Client: The residue that catches my eye is a proline, the second of a pair in a target loop. The target is an HxlR family transcriptional regulator from Actinomycetes, and the binder is an 83-residue minibinder.

Target: MVVRGDVYDRNCPTRVIANHATGQWGSLVLGKLLDDGGGTKRFSELRREVSGISEKMLAQTLQALERDGLVHREVHPVIPPRVDYSLTALGTHAAKQISELFGWIEENLPSFMAAQDEYDARRAEKV

Starting binder: SADEEEDQEIEAFAIAFEFMDQLQEAAALGSEELARAKIEEHTNETAQVLKEMTPVQKKEFKKSLREFGLGGYIALLEALAAQ

The two are predicted to dock like this:
Amino acid sequence: MVVRGDVYDRNCPTRVIANHATGQWGSLVLGKLLDDGGGTKRFSELRREVSGISEKMLAQTLQALERDGLVHREVHPVIPPRVDYSLTALGTHAAKQISELFGWIEENLPSFMAAQDEYDARRAEKV
Amino acid sequence: SADEEEDQEIEAFAIAFEFMDQLQEAAALGSEELARAKIEEHTNETAQVLKEMTPVQKKEFKKSLREFGLGGYIALLEALAAQ
Repeated sequence: MVVRGDVYDRNCPTRVIANHATGQWGSLVLGKLLDDGGGTKRFSELRREVSGISEKMLAQTLQALERDGLVHREVHPVIPPRVDYSLTALGTHAAKQISELFGWIEENLPSFMAAQDEYDARRAEKV
Repeated sequence: SADEEEDQEIEAFAIAFEFMDQLQEAAALGSEELARAKIEEHTNETAQVLKEMTPVQKKEFKKSLREFGLGGYIALLEALAAQ
């Protein structure tokens, strides 16, 4: 019985889950589902709030997160019908870790931009 | 409004995508009998959702089904929704 996985082993299931949760779109979707401490968002809300994501990519991302047990999906037969998403308990824990990372990145944007400018300046000098 | 119609189109795509996923899962079952029963179940459920769609949603839903290679289901879904 596996008690703990190894994300650095490409054949371990933890690697697959990490790829979904920390990938380009999965991390953003999990972060958005945590808005206002969690709750339900419609597919169309997520599509608008995750800038740049296509409908197909959003659907595929949410499907993978649902399979991982991070997201719950519910089709509401209301008028007009919609598909709603929310975090599971496990998904909430994952989303909180991701939101902390994003917050740190956002708080330190000037430092990152300064580093980028220095890098670009060095490359321009070597032309 | 334009924003409301765009949301309706996006939600219709999501519903069509779910149907496609359900059919793929059913087709992967190891029993033809179970697969057929599951496909019938999902088709009936989706027809009930189609019943409640706005005209904008119905148009986008059918467009999405055709894009997914599921255009052959449109007549059946509409017939079931009319019951």

Consultant: That is target Pro81. The site also includes target Phe43, Val83 and several arginines, and the binder meets it mainly through its first helix. All structures and binding effects here are computed predictions, not measurements. Each mutant is compared with the template, the best design so far.

Client: Gln57, in the binder's third helix, hydrogen-bonds to the backbone of target Pro81. Does Q57I strengthen binding?

Consultant: No, predicted binding gets weaker. No reliable pose emerges, but isoleucine's side chain cannot form that hydrogen bond, which may explain the loss.

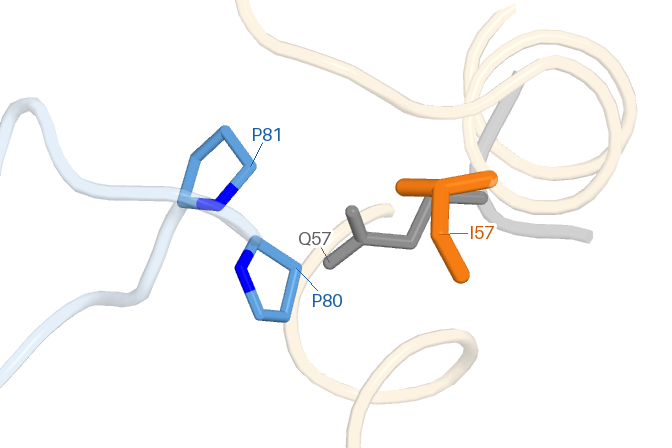
Q57I near target Pro80 and Pro81, with the old side chain gray, the new one orange and target residues blue. Here and below, any dashes link polar atoms that lie close in one sampled model; a bond that most other predictions lack is treated as absent in the text.

Client: Phe13, in the binder's first helix, rests against target Phe43, Glu55 and Lys56. Does F13I compromise recognition?

Consultant: Yes, predicted recognition suffers badly. The binder's placement becomes uncertain; a smaller, branched side chain probably cannot cover the surface that the ring does.

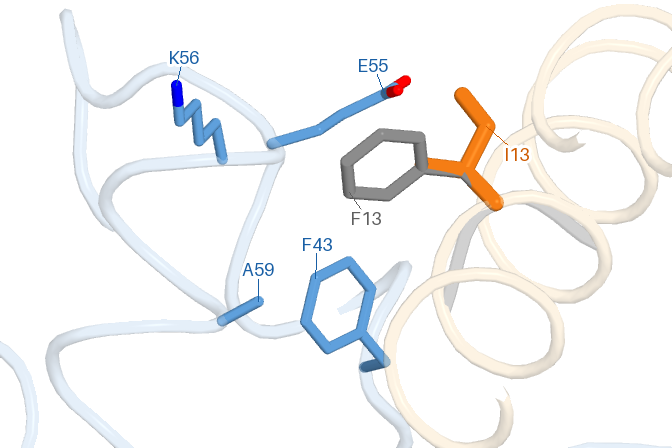
F13I overlaid on the template's pose, near target Phe43, Glu55 and Lys56.

Client: Binder Glu6, in the same helix, has no stable target contact. Is it correct to say that E6W outperforms the template?

Consultant: No, it is predicted to underperform by a wide margin, with no dependable pose. The contacts do not explain why.

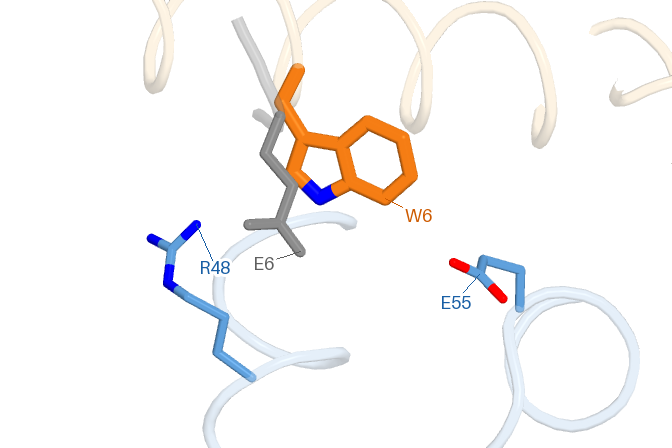
E6W near target Arg48 and Glu55.

Client: Further along that helix, Ile15 touches target Pro81. Does I15R confer improved recognition?

Consultant: No, modelled recognition worsens sharply. The complex is uncertain, but a long, charged arginine presumably suits this nonpolar contact poorly.

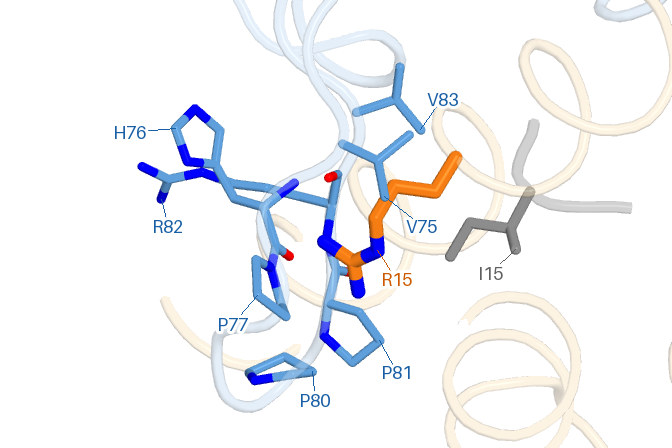
I15R overlaid on the template's pose, near target Val75, Pro81 and Val83.

Client: Binder Asp3, in the first helix, has no lasting contact, while Val49, in the second, touches target Pro81. Do D3K and V49A together strengthen binding?

Consultant: No, computed binding weakens, and the pose is unresolved. Alanine may cover the proline less well, but its effect cannot be separated from the charge reversal.

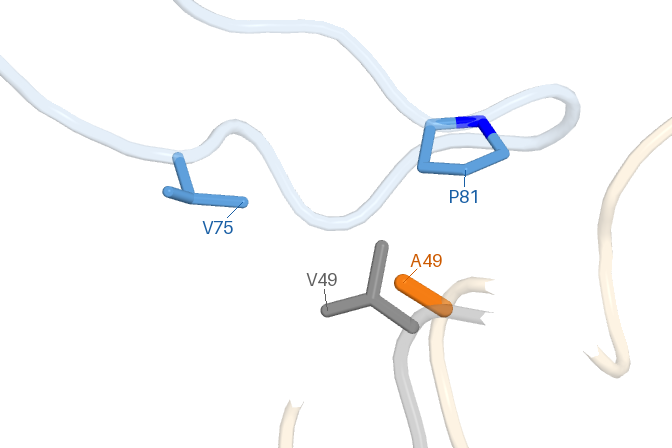
V49A near target Val75 and Pro81.

Client: Back to binder Gln57 and its bond to target Pro81. Does Q57L compromise recognition?

Consultant: Yes, severely in the prediction, which gives no trustworthy pose. Like isoleucine, leucine lacks the amide, suggesting that the hydrogen bond matters.

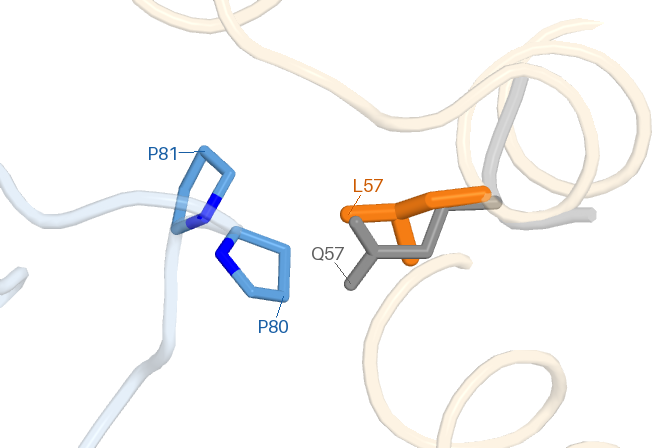
Q57L near target Pro80 and Pro81.

Client: Would I15M, at the binder isoleucine touching target Pro81, outperform the template?

Consultant: No, it is expected to fall far short, and its placement is unclear. Methionine is nonpolar, so with arginine also losing, isoleucine's compact, branched shape seems important.

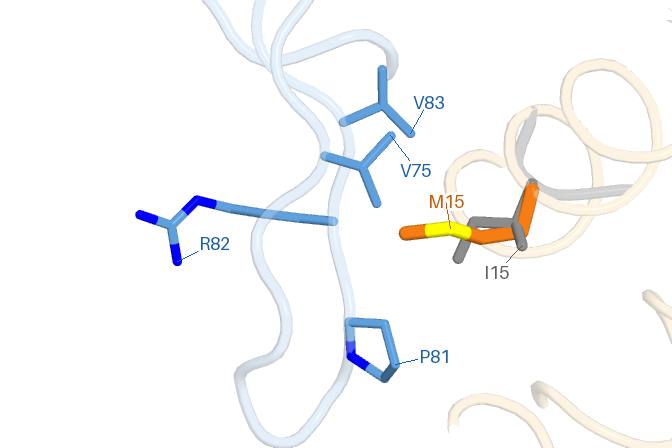
I15M near target Val75, Pro81 and Val83.

Client: Does D3Q, at the binder aspartate with no stable contact, confer improved recognition?

Consultant: Yes, predicted recognition improves, and this mutant becomes the template. Gln3 only grazes target Arg48, too little to explain the gain.

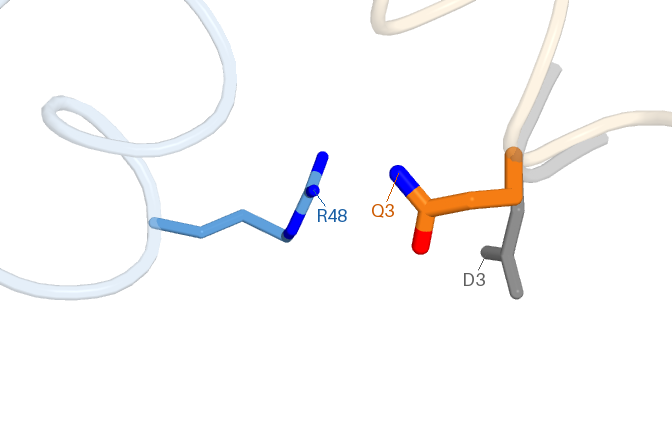
D3Q near target Arg48.

Client: In the binder's first helix, Asp7 touches target Ser44 and forms a salt bridge with Arg48, while binder Gln8 touches target Pro80. Do D7M and Q8V strengthen binding?

Consultant: No, predicted binding gets much weaker, without a reliable pose. Losing the salt bridge is a plausible cause, though either mutation could be responsible.

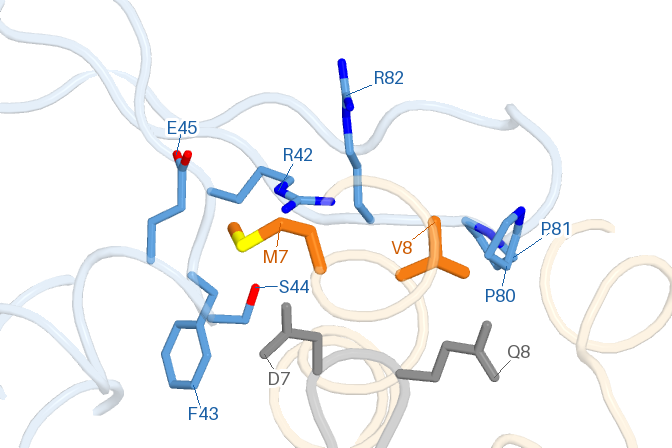
D7M and Q8V overlaid on the template's pose, near target Ser44, Pro80 and Arg82.

Client: Binder Val49 lies against target Pro81. Does V49W compromise recognition?

Consultant: Yes, modelled recognition is compromised. Tryptophan reaches target Val75 and Pro77 as well as Pro81, but binder Glu18 and Asp21 lose their packing against target Arg73 and Gln63, respectively. Its bulk may displace the first helix.

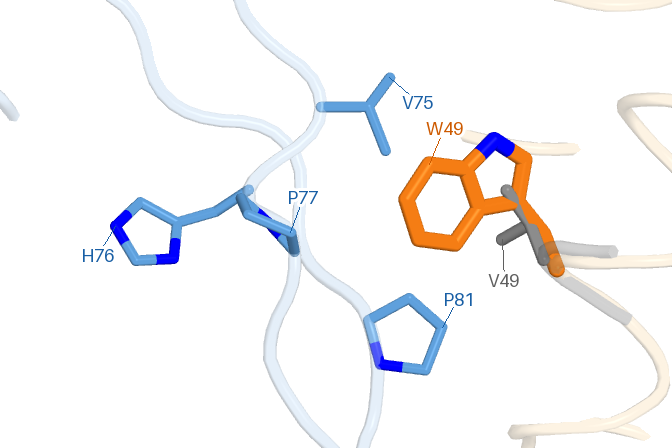
V49W near target Val75, Pro77 and Pro81.

Client: Glu18, in the binder's first helix, lies against target Arg73 and forms a salt bridge with it. Is it correct that E18V outperforms the template?

Consultant: Correct, by a large predicted margin, so E18V joins D3Q in the template. Valine contacts target Arg73, Val75 and Val83. Covering that largely nonpolar patch apparently outweighs the lost salt bridge, even though binder Asp21 also loses packing against target Gln63 and nears the like-charged Glu66.

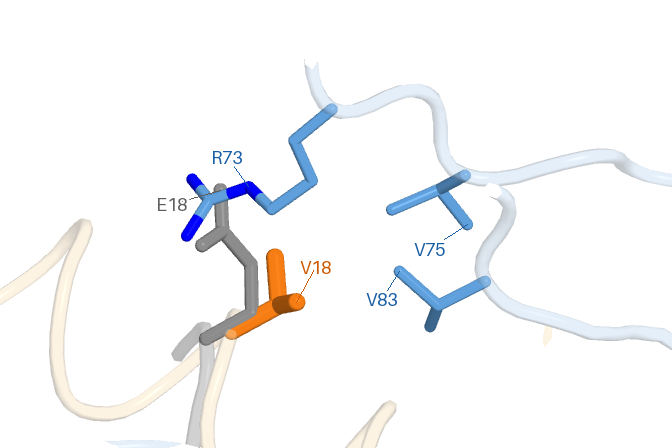
E18V near target Arg73, Val75 and Val83.

Client: Glu52, in the binder's second helix, touches target Ile79. Does E52L confer improved recognition?

Consultant: No, computed recognition worsens greatly. Leucine contacts target Val78, Ile79 and Pro81, but binder Gln57 loses both its hydrogen bond and its packing with that proline. This probably costs more than is gained, even with binder Glu60 no longer close to the like-charged target Glu55.

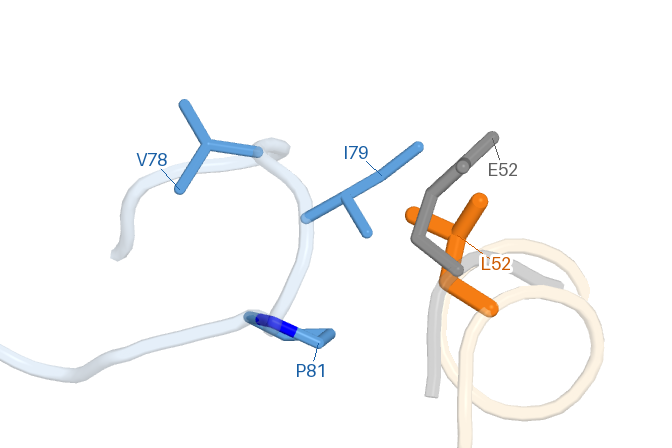
E52L near target Val78, Ile79 and Pro81.

Client: In the current template, Gln57 both touches and hydrogen-bonds to target Pro81. Does Q57I strengthen binding here?

Consultant: No, predicted binding gets much weaker. Ile57 keeps no stable contact with the target, again pointing to a need for glutamine's reach and amide.

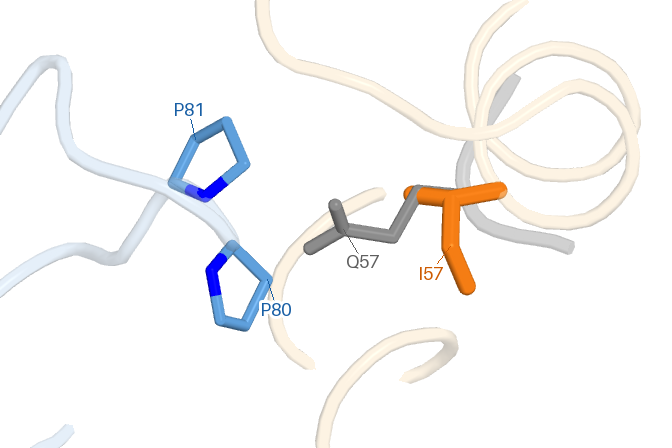
Q57I beside target Pro80 and Pro81.

Client: Binder Phe13 still meets target Phe43, Glu55 and Lys56. Does F13Y compromise recognition?

Consultant: No, predicted recognition is essentially unaffected, and the template keeps phenylalanine. Tyrosine has the same partners. Set beside F13I, this suggests that the aromatic ring is what counts.

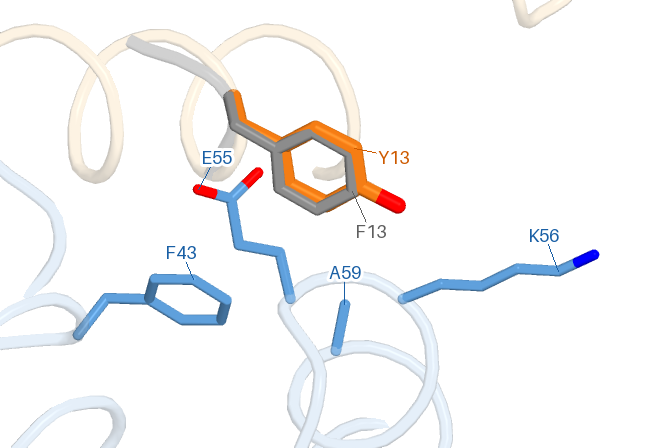
F13Y near target Phe43, Glu55 and Lys56.

Client: Ile10, in the binder's first helix, touches target Phe43, Ser44 and Arg47, and binder Glu52 touches target Ile79. Does the mutant with I10L and E52V outperform the template?

Consultant: It does in the prediction, and both mutations are carried forward. Leu10 adds target Glu55, Val52 adds target Pro81, and binder Glu11 now lies against target Phe43. Unlike leucine at 52, valine leaves the Gln57 hydrogen bond intact, perhaps because it is smaller. Neither mutation can be credited alone.

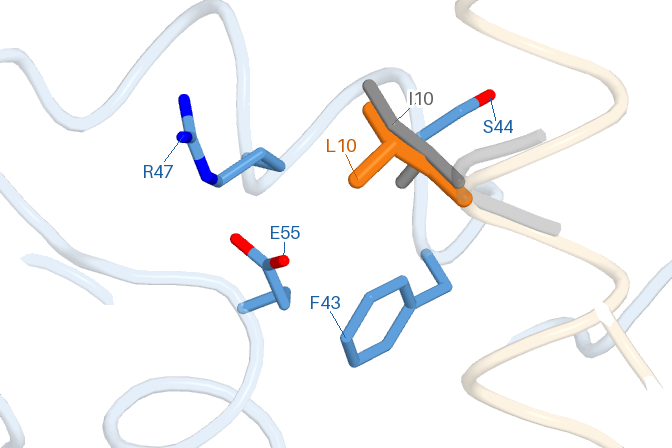
I10L near target Phe43, Ser44, Arg47 and Glu55.

Client: Phe17, in the binder's first helix, covers target Ala59, Gln60 and Gln63. Does F17L confer improved recognition?

Consultant: No, modelled recognition worsens. Leucine retains only Ala59. Binder Asp21 loses its hydrogen bond to target Gln63, and binder Glu11 and Phe13 lose packing against target Phe43 and Lys56, respectively. The larger ring may help seat the whole helix.

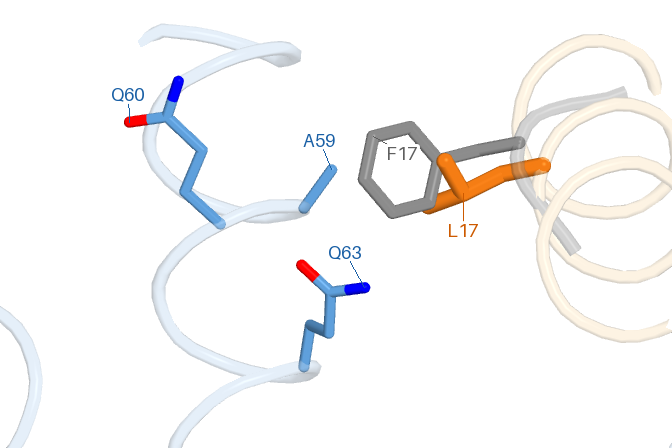
F17L near target Ala59, Gln60 and Gln63.

Client: Binder Asp7 touches target Ser44 and pairs with the charge of Arg48. Does D7Y strengthen binding?

Consultant: No, binding is expected to weaken. Tyrosine touches both residues and hydrogen-bonds to Arg48, but a neutral hydroxyl is probably a poor substitute for the salt bridge.

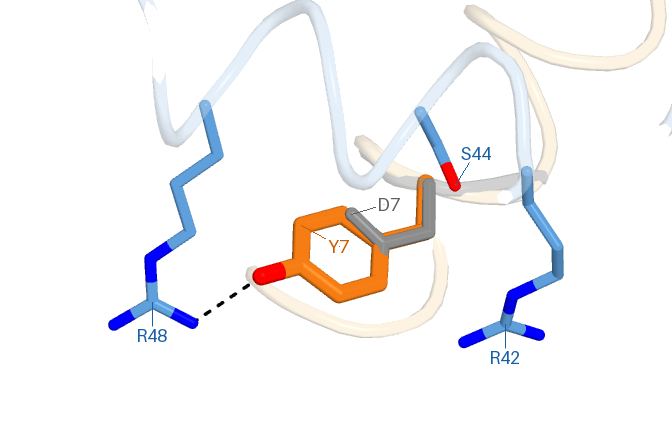
D7Y near target Arg42, Ser44 and Arg48.

Client: Binder Val18 sits against target Arg73, Val75 and Val83. Does V18E compromise recognition?

Consultant: Yes, predicted recognition drops steeply. Glutamate touches Arg73 and Val75 but loses Val83 and forms no salt bridge, while binder Val49 gains contact with target Val75. This supports a nonpolar preference at position 18.

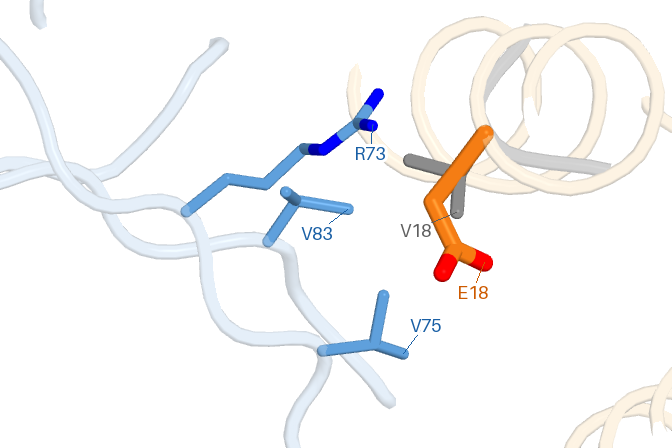
V18E near target Arg73, Val75 and Val83.

Client: Which design is best overall?

Consultant: The one carrying D3Q, I10L, E18V and E52V. It is predicted to bind far better than the start, with a confidently modelled interface.

Final binder: SAQEEEDQELEAFAIAFVFMDQLQEAAALGSEELARAKIEEHTNETAQVLKVMTPVQKKEFKKSLREFGLGGYIALLEALAAQ

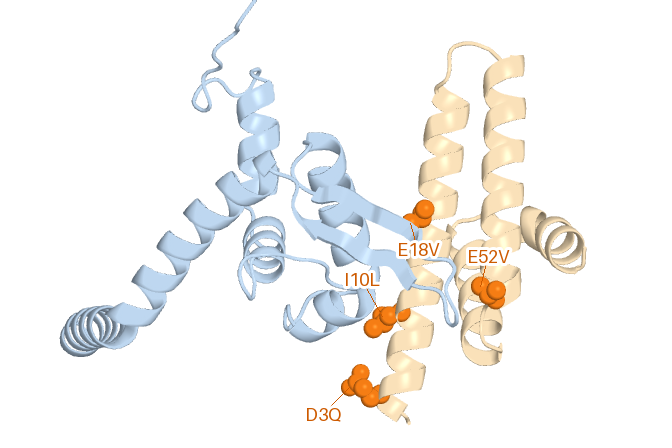
The final complex, with the target pale blue, the binder pale orange and side chains that differ from the start as orange spheres.

Client: What does this target want from a binder?

Consultant: Along the binder's first helix, the predictions favor aspartate at 7 for target Arg48, an aromatic ring at 13, isoleucine at 15, phenylalanine at 17 and valine at 18 for the patch around target Val75 and Val83. Glutamine at 3 helps for unclear reasons. Binder Glu11 hydrogen-bonds to the target backbone at Phe43, Ser44 and Val83, though no mutant tests it.

Around target Pro81, they favor glutamine at binder position 57, valine at 49, and valine at 52 when paired with leucine at 10 across the site. They disfavor nonpolar replacements for Gln57, aliphatic substitutes for the two rings, glutamate at 18, and tryptophan at 6. Tryptophan at 49 and leucine at 52 also fare worse: each adds contacts with the target's loop while the binder loses others.